The target was a PH domain-containing protein from rosids.

Target sequence: MSMSNALDFVSKGGELLKRTRKGALHWKQVSFNVNSNFQVVAKLKSKHVAGTFTKKKKCVVTGVHHDIPVWNGREKEDGGEKAYFGIITTDRVVEFECQSKGDMQMWTEGIQQMLNYCSNMI

Starting nanobody (the binder), numbered sequentially: QVQLVESGGGLVQPGGSLRLSCVASGFTSDYYSMNWFRQAPGKEREFVAGVLALLGNTYYADSVKGRFTVSRDDAKNTVYLQMNSLKPEDTGVYYCKRGELRLNFVLWGQGTQVTVSS

Predicted starting complex, target first:
Amino acid sequence: MSMSNALDFVSKGGELLKRTRKGALHWKQVSFNVNSNFQVVAKLKSKHVAGTFTKKKKCVVTGVHHDIPVWNGREKEDGGEKAYFGIITTDRVVEFECQSKGDMQMWTEGIQQMLNYCSNMI
Amino acid sequence: QVQLVESGGGLVQPGGSLRLSCVASGFTSDYYSMNWFRQAPGKEREFVAGVLALLGNTYYADSVKGRFTVSRDDAKNTVYLQMNSLKPEDTGVYYCKRGELRLNFVLWGQGTQVTVSS
Repeated sequence: MSMSNALDFVSKGGELLKRTRKGALHWKQVSFNVNSNFQVVAKLKSKHVAGTFTKKKKCVVTGVHHDIPVWNGREKEDGGEKAYFGIITTDRVVEFECQSKGDMQMWTEGIQQMLNYCSNMI
Repeated sequence: QVQLVESGGGLVQPGGSLRLSCVASGFTSDYYSMNWFRQAPGKEREFVAGVLALLGNTYYADSVKGRFTVSRDDAKNTVYLQMNSLKPEDTGVYYCKRGELRLNFVLWGQGTQVTVSS
């Protein structure tokens, strides 16, 4: 895992497990980019039962949290290396589960670099 | 030891073209942005165009879209601003600004004068 590629990693995106406000867990295809107004925008796509991504959601990201504790009911005895991060949006913090701390660090570092770029513009 | 040096400014007639260069030296990180700003007399610096390195995204102020193009030559550690269809309103000192994204700090070049007048 190389932190030198974190911008490309989050721009290409990948699947993340998202927790809803009601506690339901949904897989999302998630990517991040900087728009023409110098905002970091998350793009989330739901995976449909037919295997196509049909619904897109975009939100403006103003920060990232990498100190999210393990979600209740996700404490695994098998020594799981899962790690969690959150994105701060205008509405709420959106939390994600990653398969490893290394993956979480790639996500959070890439998002933070985009946030740093945007803050340097305004 | 670290430096940004702009060049390529000059006097040009309306409708003309110029290419500005910003040469970076002494930097060790590939995680950077390079942005062009300009400042006319009596006005604040304004964003013109820029690039987010490695990702390759480019950005332009509305006033220059379609006329200006930013590009990179990584082998020369140089970012260019191609300015076409120049207008008197484009007159000013053009600065390059490099953002170091991991450490979140910026550095400005010294500026190069662009004058568009008949």

All structures and binding outcomes here were computed predictions, not measurements.

Once the p.Leu55Ala mutant was considered, binding was expected to decrease relative to the starting design, the first reference. Leu55 in CDR2 had rested against Ser11 on a target helix. The shortened mutant could not be placed reliably, leaving the cause uncertain, and was set aside.

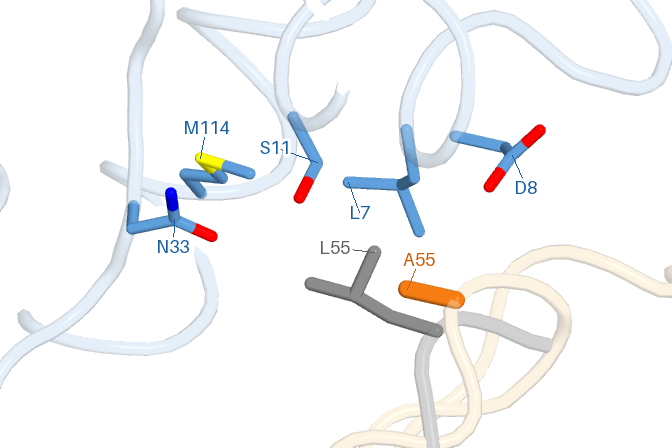
The p.Leu55Ala site near target Leu7, Asp8 and Ser11, with the old side chain gray, the new one orange and target residues blue. Only one of the repeated predictions is pictured each time, with dashes for its possible hydrogen bonds; the text counts only contacts that most of the models share.

With p.Arg102Pro/p.Asn104Thr, the modelled complex seemed far more loosely bound. In CDR3, Arg102 had only grazed the target, whereas Asn104 lay against target Asn116 and hydrogen-bonded to Asn120. No dependable structure emerged, but threonine's shorter reach or proline's rigidity may have disturbed the loop.

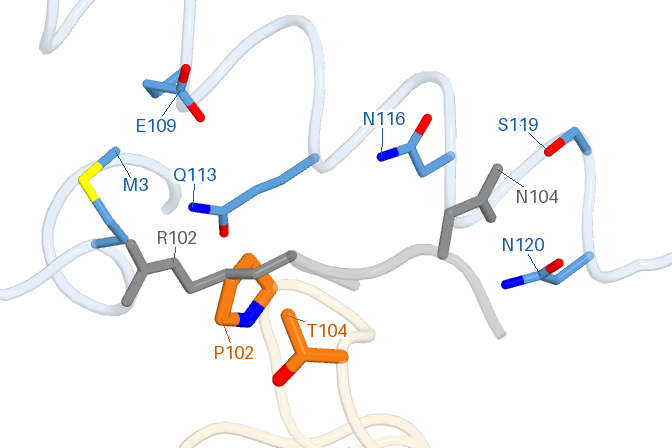
The p.Arg102Pro/p.Asn104Thr sites with target Gln113, Asn116 and Asn120.

The p.Tyr31Thr/p.Leu54Gly mutant appeared to improve predicted binding and became the reference. Tyr31 in CDR1 had hydrogen-bonded to the backbone of target Ser4, Asn5 and Ala6; threonine instead packed against target Met3, Ser4 and Leu7. Position 54 in CDR2 made only glancing contact before and after. Smaller residues may have accommodated the target's N-terminal segment better, though neither replacement was tested alone.

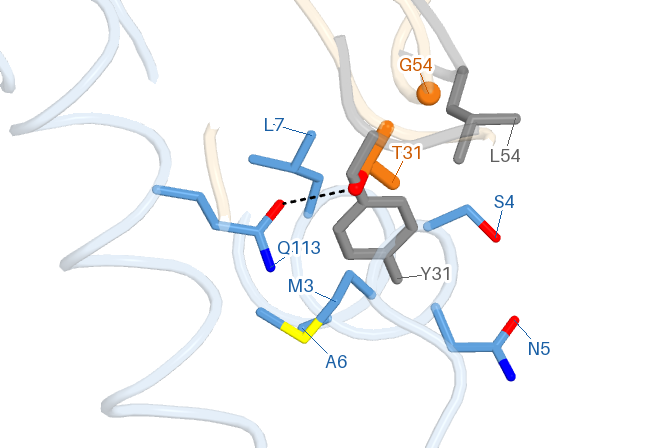
The p.Tyr31Thr/p.Leu54Gly sites with target Met3, Ser4, Asn5 and Leu7.

The predicted effect of p.Leu52Phe/p.Lys97Arg on binding was strongly negative. Leu52 in CDR2 had leaned on target Tyr117, and Lys97 in CDR3 had hydrogen-bonded to the backbone of target Asn120. Both replacements added bulk, possibly too much, but the mutant's position was unresolved.

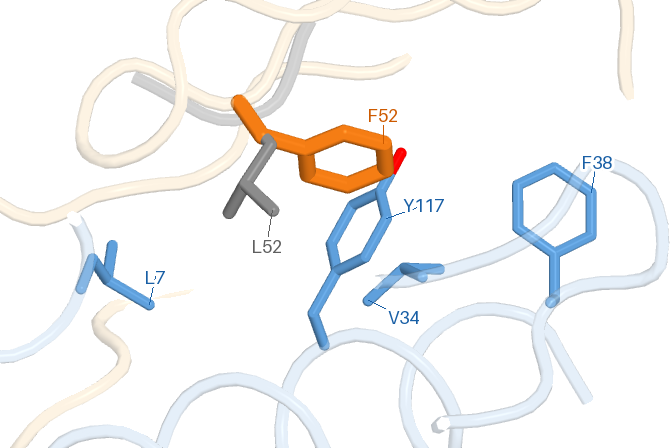
The p.Leu52Phe replacement laid onto the earlier design's pose, near target Leu7 and Tyr117.

With p.Gly99Ile, binding was expected to increase greatly, and this mutant became the reference. Glycine in CDR3 had scarcely reached target Asn120, while isoleucine packed against both Tyr117 and Asn120 of that helix. Its branched hydrocarbon side chain probably filled empty space beside the aromatic ring. Binder Asn104 also regained its hydrogen bond to target Asn120, and binder Tyr59 its contact with target Asn35.

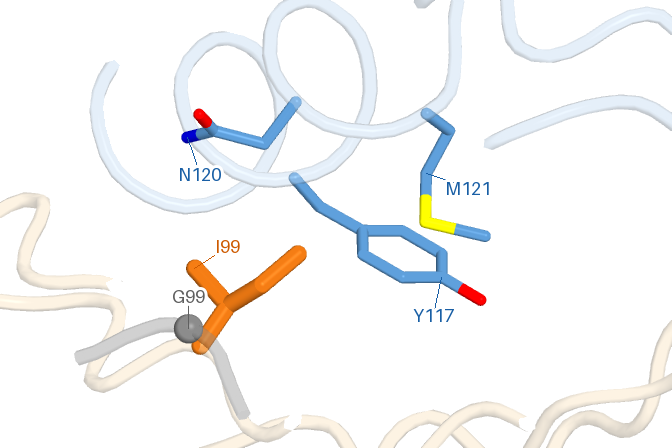
The p.Gly99Ile site with target Tyr117, Asn120 and Met121.

With p.Leu55Asp/p.Ile99Phe, the modelled complex seemed much more loosely bound. Aspartate gave up leucine's packing on target Leu7 and Ser11 and brought a negative charge near target Asp8. Phenylalanine retained isoleucine's partners and added target Asn116, but binder Asn57, Asn104 and Val106 each lost a contact. Repulsion, crowding or both could have been responsible.

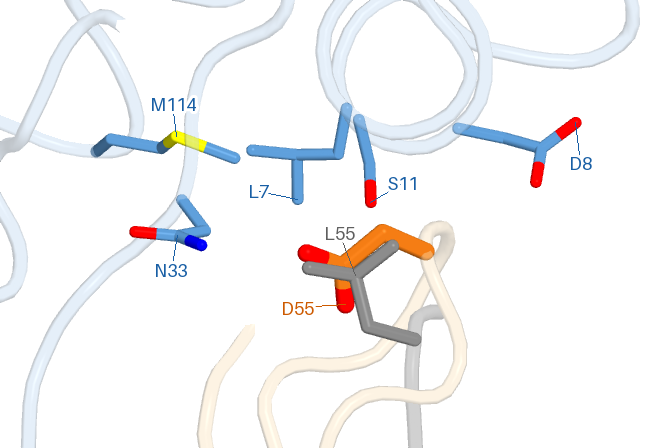
The p.Leu55Asp site with target Leu7, Asp8 and Ser11.

The p.Leu55Phe/p.Asn57Trp mutant appeared to impair predicted binding. Phe55 shifted toward target Asp8 and Lys12, while Trp57, also in CDR2, took over the packing on target Leu7 and Ser11. The hydrogen bond from Asn57 to target Asn33 disappeared, and the added aromatic surface apparently failed to compensate.

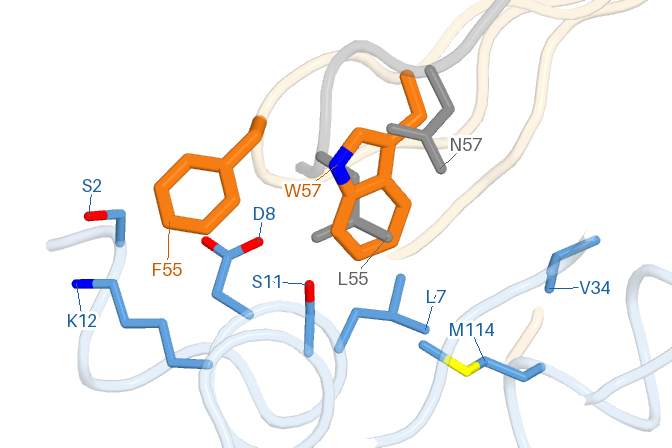
The p.Leu55Phe/p.Asn57Trp sites with target Leu7, Asp8, Ser11 and Lys12.

The predicted effect of p.Thr31Val/p.Ala53Val was positive, and both replacements entered the reference. Exchanging threonine's hydroxyl for a methyl moved position 31 from target Ser4 to Asn5 and Leu7, a plausible hydrophobic match. Position 53 in CDR2 lost its faint touch on target Leu7, so any contribution there was probably indirect. Binder Leu101 gained packing on target Asn116.

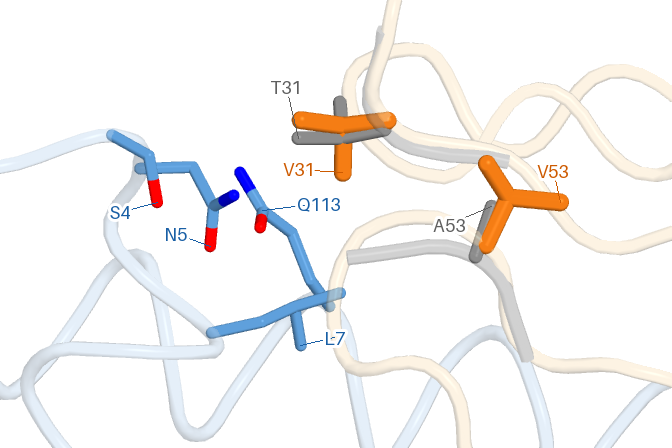
The p.Thr31Val/p.Ala53Val sites with target Ser4, Asn5 and Leu7.

Once p.Leu52Lys/p.Tyr59Ile was considered, binding was expected to fall sharply. Leu52 had bridged target Leu7 and Tyr117. Tyr59 in CDR2 had hydrogen-bonded to the backbone of target Val34 and covered Val34, Asn35, Ser36, Phe38 and Tyr117. No trustworthy arrangement was found, perhaps because lysine put charge on a hydrophobic patch and isoleucine lacked tyrosine's ring and hydroxyl.

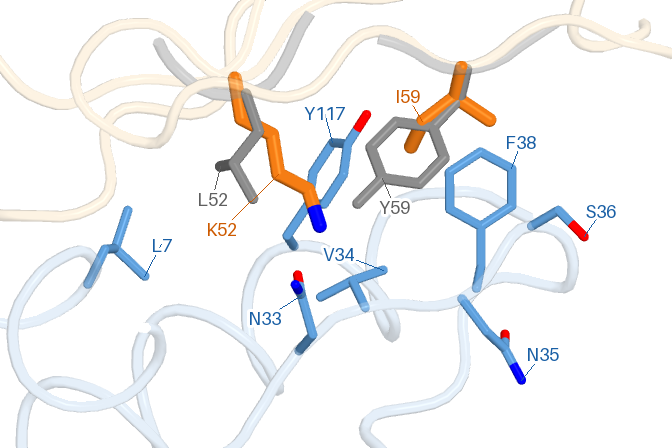
The p.Leu52Lys/p.Tyr59Ile replacements laid onto the earlier design's pose, near target Leu7, Val34, Phe38 and Tyr117.

With p.Asn57Lys/p.Phe105Tyr, the modelled complex seemed about as tightly bound, and the reference stood. Lysine preserved the hydrogen bond to target Asn33 and added one to the Val34 backbone, suggesting that this strand accepted another polar donor. Binder Leu55 slipped off target Ser11, and position 105 in CDR3 made no lasting contact with either side chain.

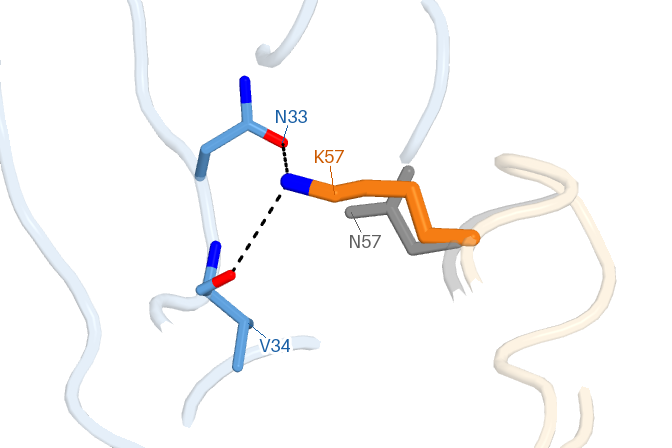
The p.Asn57Lys site with target Asn33 and Val34.

Repeated on the current reference, p.Leu55Ala appeared to have little effect on predicted binding and was not retained. Alanine merely brushed target Leu7 and Ser11, where leucine had packed. Given the earlier loss from the same replacement, the intervening changes may have made this contact dispensable.

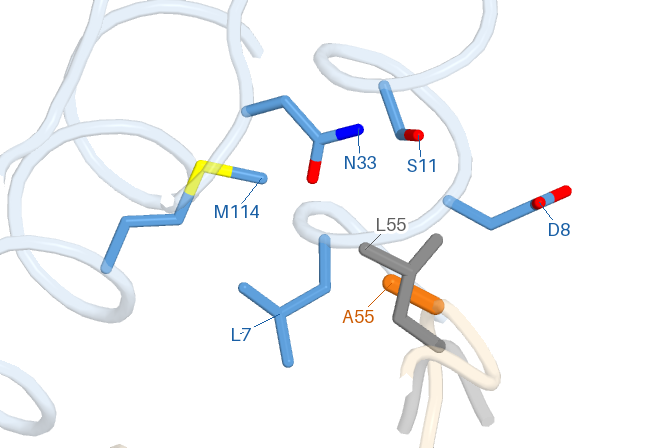
The p.Leu55Ala site with target Leu7, Asp8 and Ser11.

The predicted effect of p.Gly54Ile/p.Tyr59Arg was strongly negative. Isoleucine lost the backbone hydrogen bond that Gly54 had made to target Asn5. Arginine still bonded to the target Val34 backbone but no longer covered Asn35, Ser36 or Tyr117, suggesting that the ring mattered too. Hydrogen bonds from binder Asn35 to target Tyr117 and from binder Asn57 to target Asn33 also vanished.

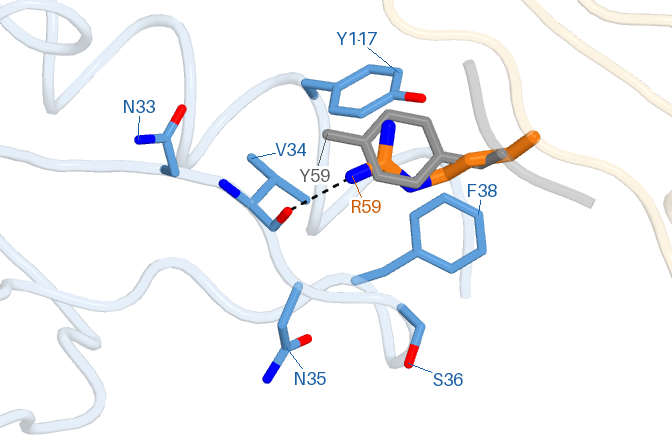
The p.Tyr59Arg site with target Val34, Ser36, Phe38 and Tyr117.

With p.Leu101Val, binding was expected to stay level with the reference, which was kept. In CDR3, valine preserved the packing on target Gln113 and Tyr117 and the backbone hydrogen bond to Asn116, though not the packing on Asn116. Binder Arg102 gained contacts with target Ser4 and Gln113. A smaller aliphatic residue seemed sufficient here.

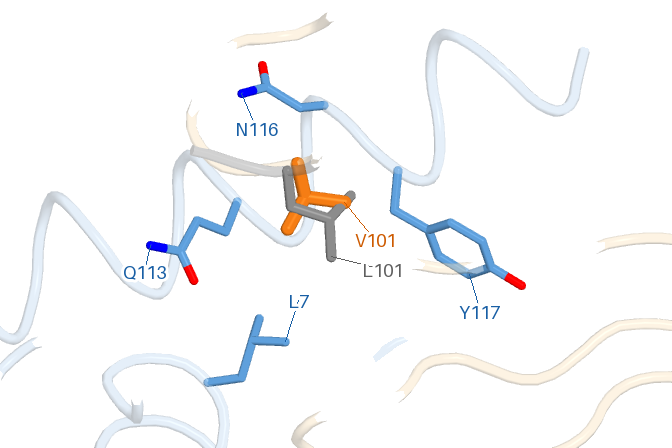
The p.Leu101Val site with target Gln113, Asn116 and Tyr117.

With p.Val31Trp/p.Ser33Ile, the modelled complex seemed far more loosely bound. In CDR1, Val31 had sat against target Asn5 and Leu7, and Ser33 against target Tyr117. Enlarging both may have overfilled the space, although the prediction did not settle on a structure.

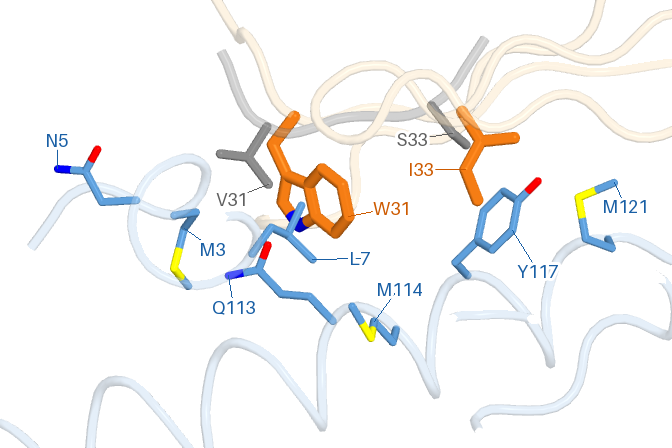
The p.Val31Trp/p.Ser33Ile sites with target Asn5, Leu7 and Tyr117.

The p.Val31Ser/p.Asn104Tyr mutant appeared to impair predicted binding. Serine traded packing on target Asn5 and Leu7 for a hydrogen bond to Gln113. Tyrosine kept asparagine's contacts and added a bond to target Ser119, but binder Leu55 and Val106 lost packing. The new polar contacts apparently did not repay these losses.

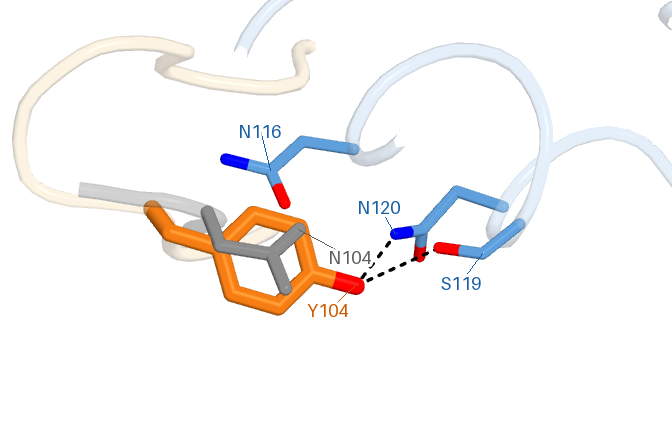
The p.Asn104Tyr site with target Asn116, Ser119 and Asn120.

The predicted effect of p.Gly54Asn/p.Asn57Tyr was negative. Tyr57 kept the bond to target Asn33 and added one to Ser11. Asn54, however, lost glycine's backbone bond to target Asn5 and packed on Leu7, which binder Val31 no longer did. A side chain at position 54 may have displaced the target's N-terminal segment.

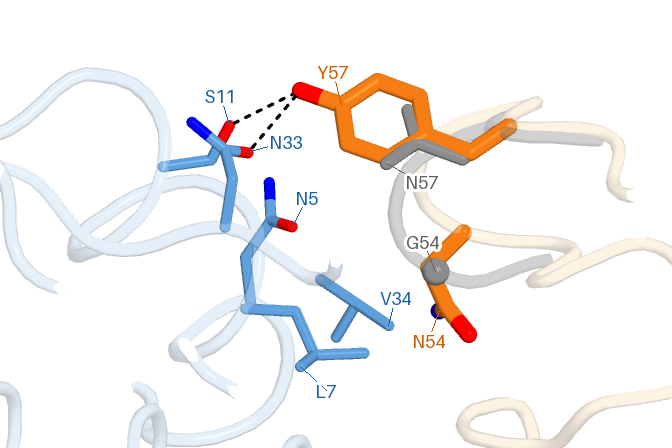
The p.Gly54Asn/p.Asn57Tyr sites with target Asn5, Leu7, Ser11 and Asn33.

Once p.Leu101Trp/p.Asn104Phe was considered, binding was expected to decrease steeply. Both original residues had lain along the target helix bearing Asn116 and Asn120. Tryptophan may have been too large, and phenylalanine could not supply Asn104's side-chain hydrogen bond, but no reliable structure was available to check this.

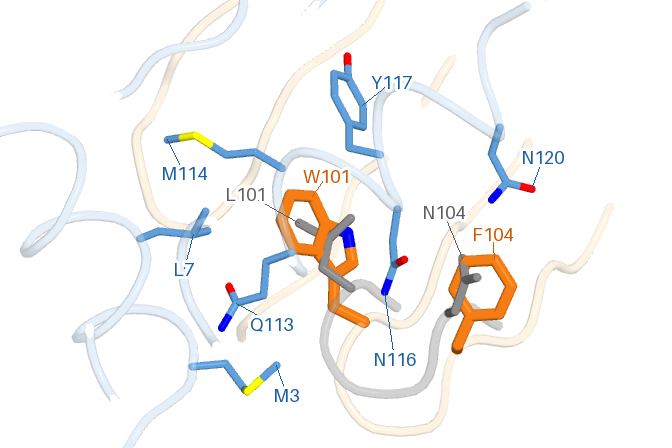
The p.Leu101Trp/p.Asn104Phe sites with target Gln113, Asn116, Tyr117 and Asn120.

With p.Ser33Tyr/p.Ile99Thr, the modelled complex seemed much more loosely bound. Ser33 and Ile99 had both touched target Tyr117, with Ile99 also covering Asn120 and Met121. The mutant's placement was uncertain; tyrosine may have crowded this patch while threonine offered less hydrophobic surface.

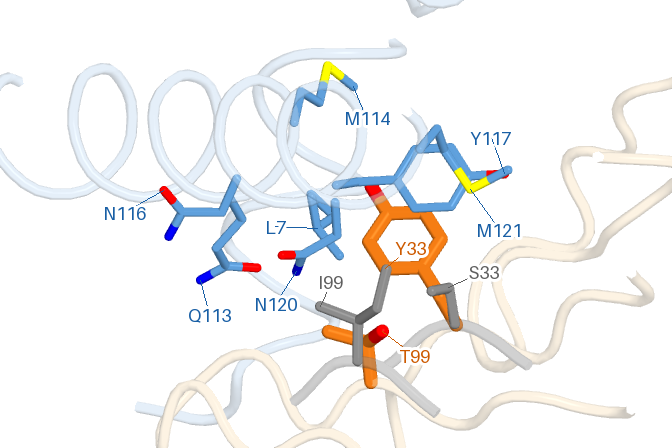
The p.Ser33Tyr/p.Ile99Thr sites with target Tyr117, Asn120 and Met121.

The p.Gly54Pro/p.Tyr59Glu mutant appeared to impair predicted binding. Proline touched target Asn5 but lost the backbone bond to it. Glutamate retained only target Ser36 and Phe38 among tyrosine's partners. Binder Asn35 and Ile99 also lost their contacts with target Tyr117, suggesting a wider loosening.

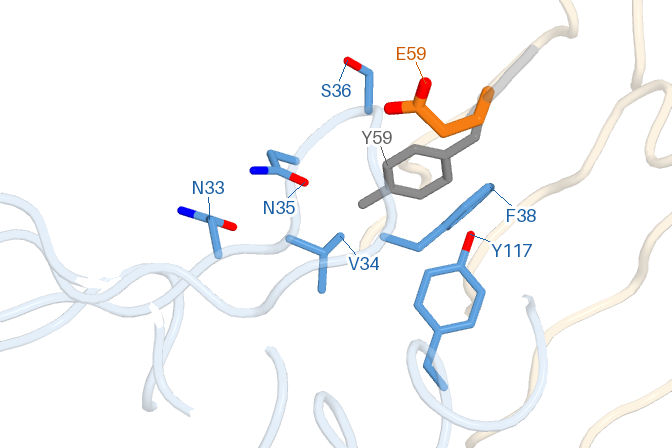
The p.Tyr59Glu site with target Val34, Ser36, Phe38 and Tyr117.

The best design was p.Tyr31Val/p.Ala53Val/p.Leu54Gly/p.Gly99Ile, predicted to bind far better than the start through a confidently modelled interface.

Final sequence: QVQLVESGGGLVQPGGSLRLSCVASGFTSDVYSMNWFRQAPGKEREFVAGVLVGLGNTYYADSVKGRFTVSRDDAKNTVYLQMNSLKPEDTGVYYCKRIELRLNFVLWGQGTQVTVSS

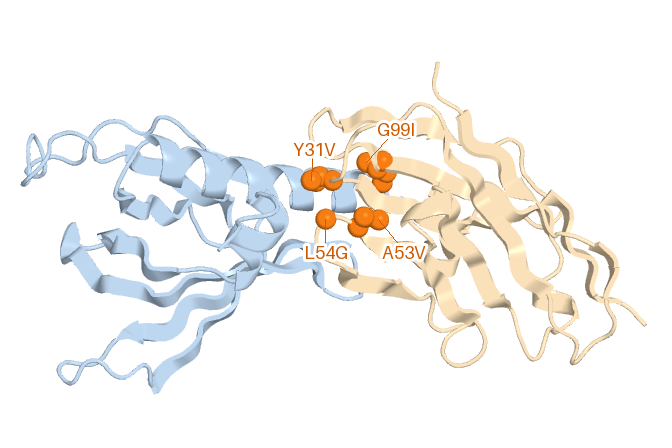
The final complex, with the target pale blue, the binder pale orange and side chains differing from the start as orange spheres.

The predictions favored close packing around target Tyr117, Asn120 and Met121. Binder Ile99 gave the clearest single gain, alongside a small Ser33, an aliphatic Leu52 and leucine or valine at 101. Hydrogen bonds from binder Asn35, Lys97 and Asn104 supported this patch, while framework Phe37 and Phe47, never varied, covered target Met121.

Along the target strand, the predictions favored binder Tyr59 for its broad ring and hydroxyl, with asparagine or lysine at 57 bonding to target Asn33. Near target Asn5 and Leu7, they favored a compact hydrophobic residue at binder position 31 and glycine at 54; position 55 eventually tolerated alanine as well as leucine.

The changes to avoid, mostly inferred from paired replacements, were added bulk around target Tyr117, negative charge beside target Asp8, and loss of binder Tyr59 or Gly54. Extra hydrogen bonds did not improve predicted binding when existing packing was lost with them.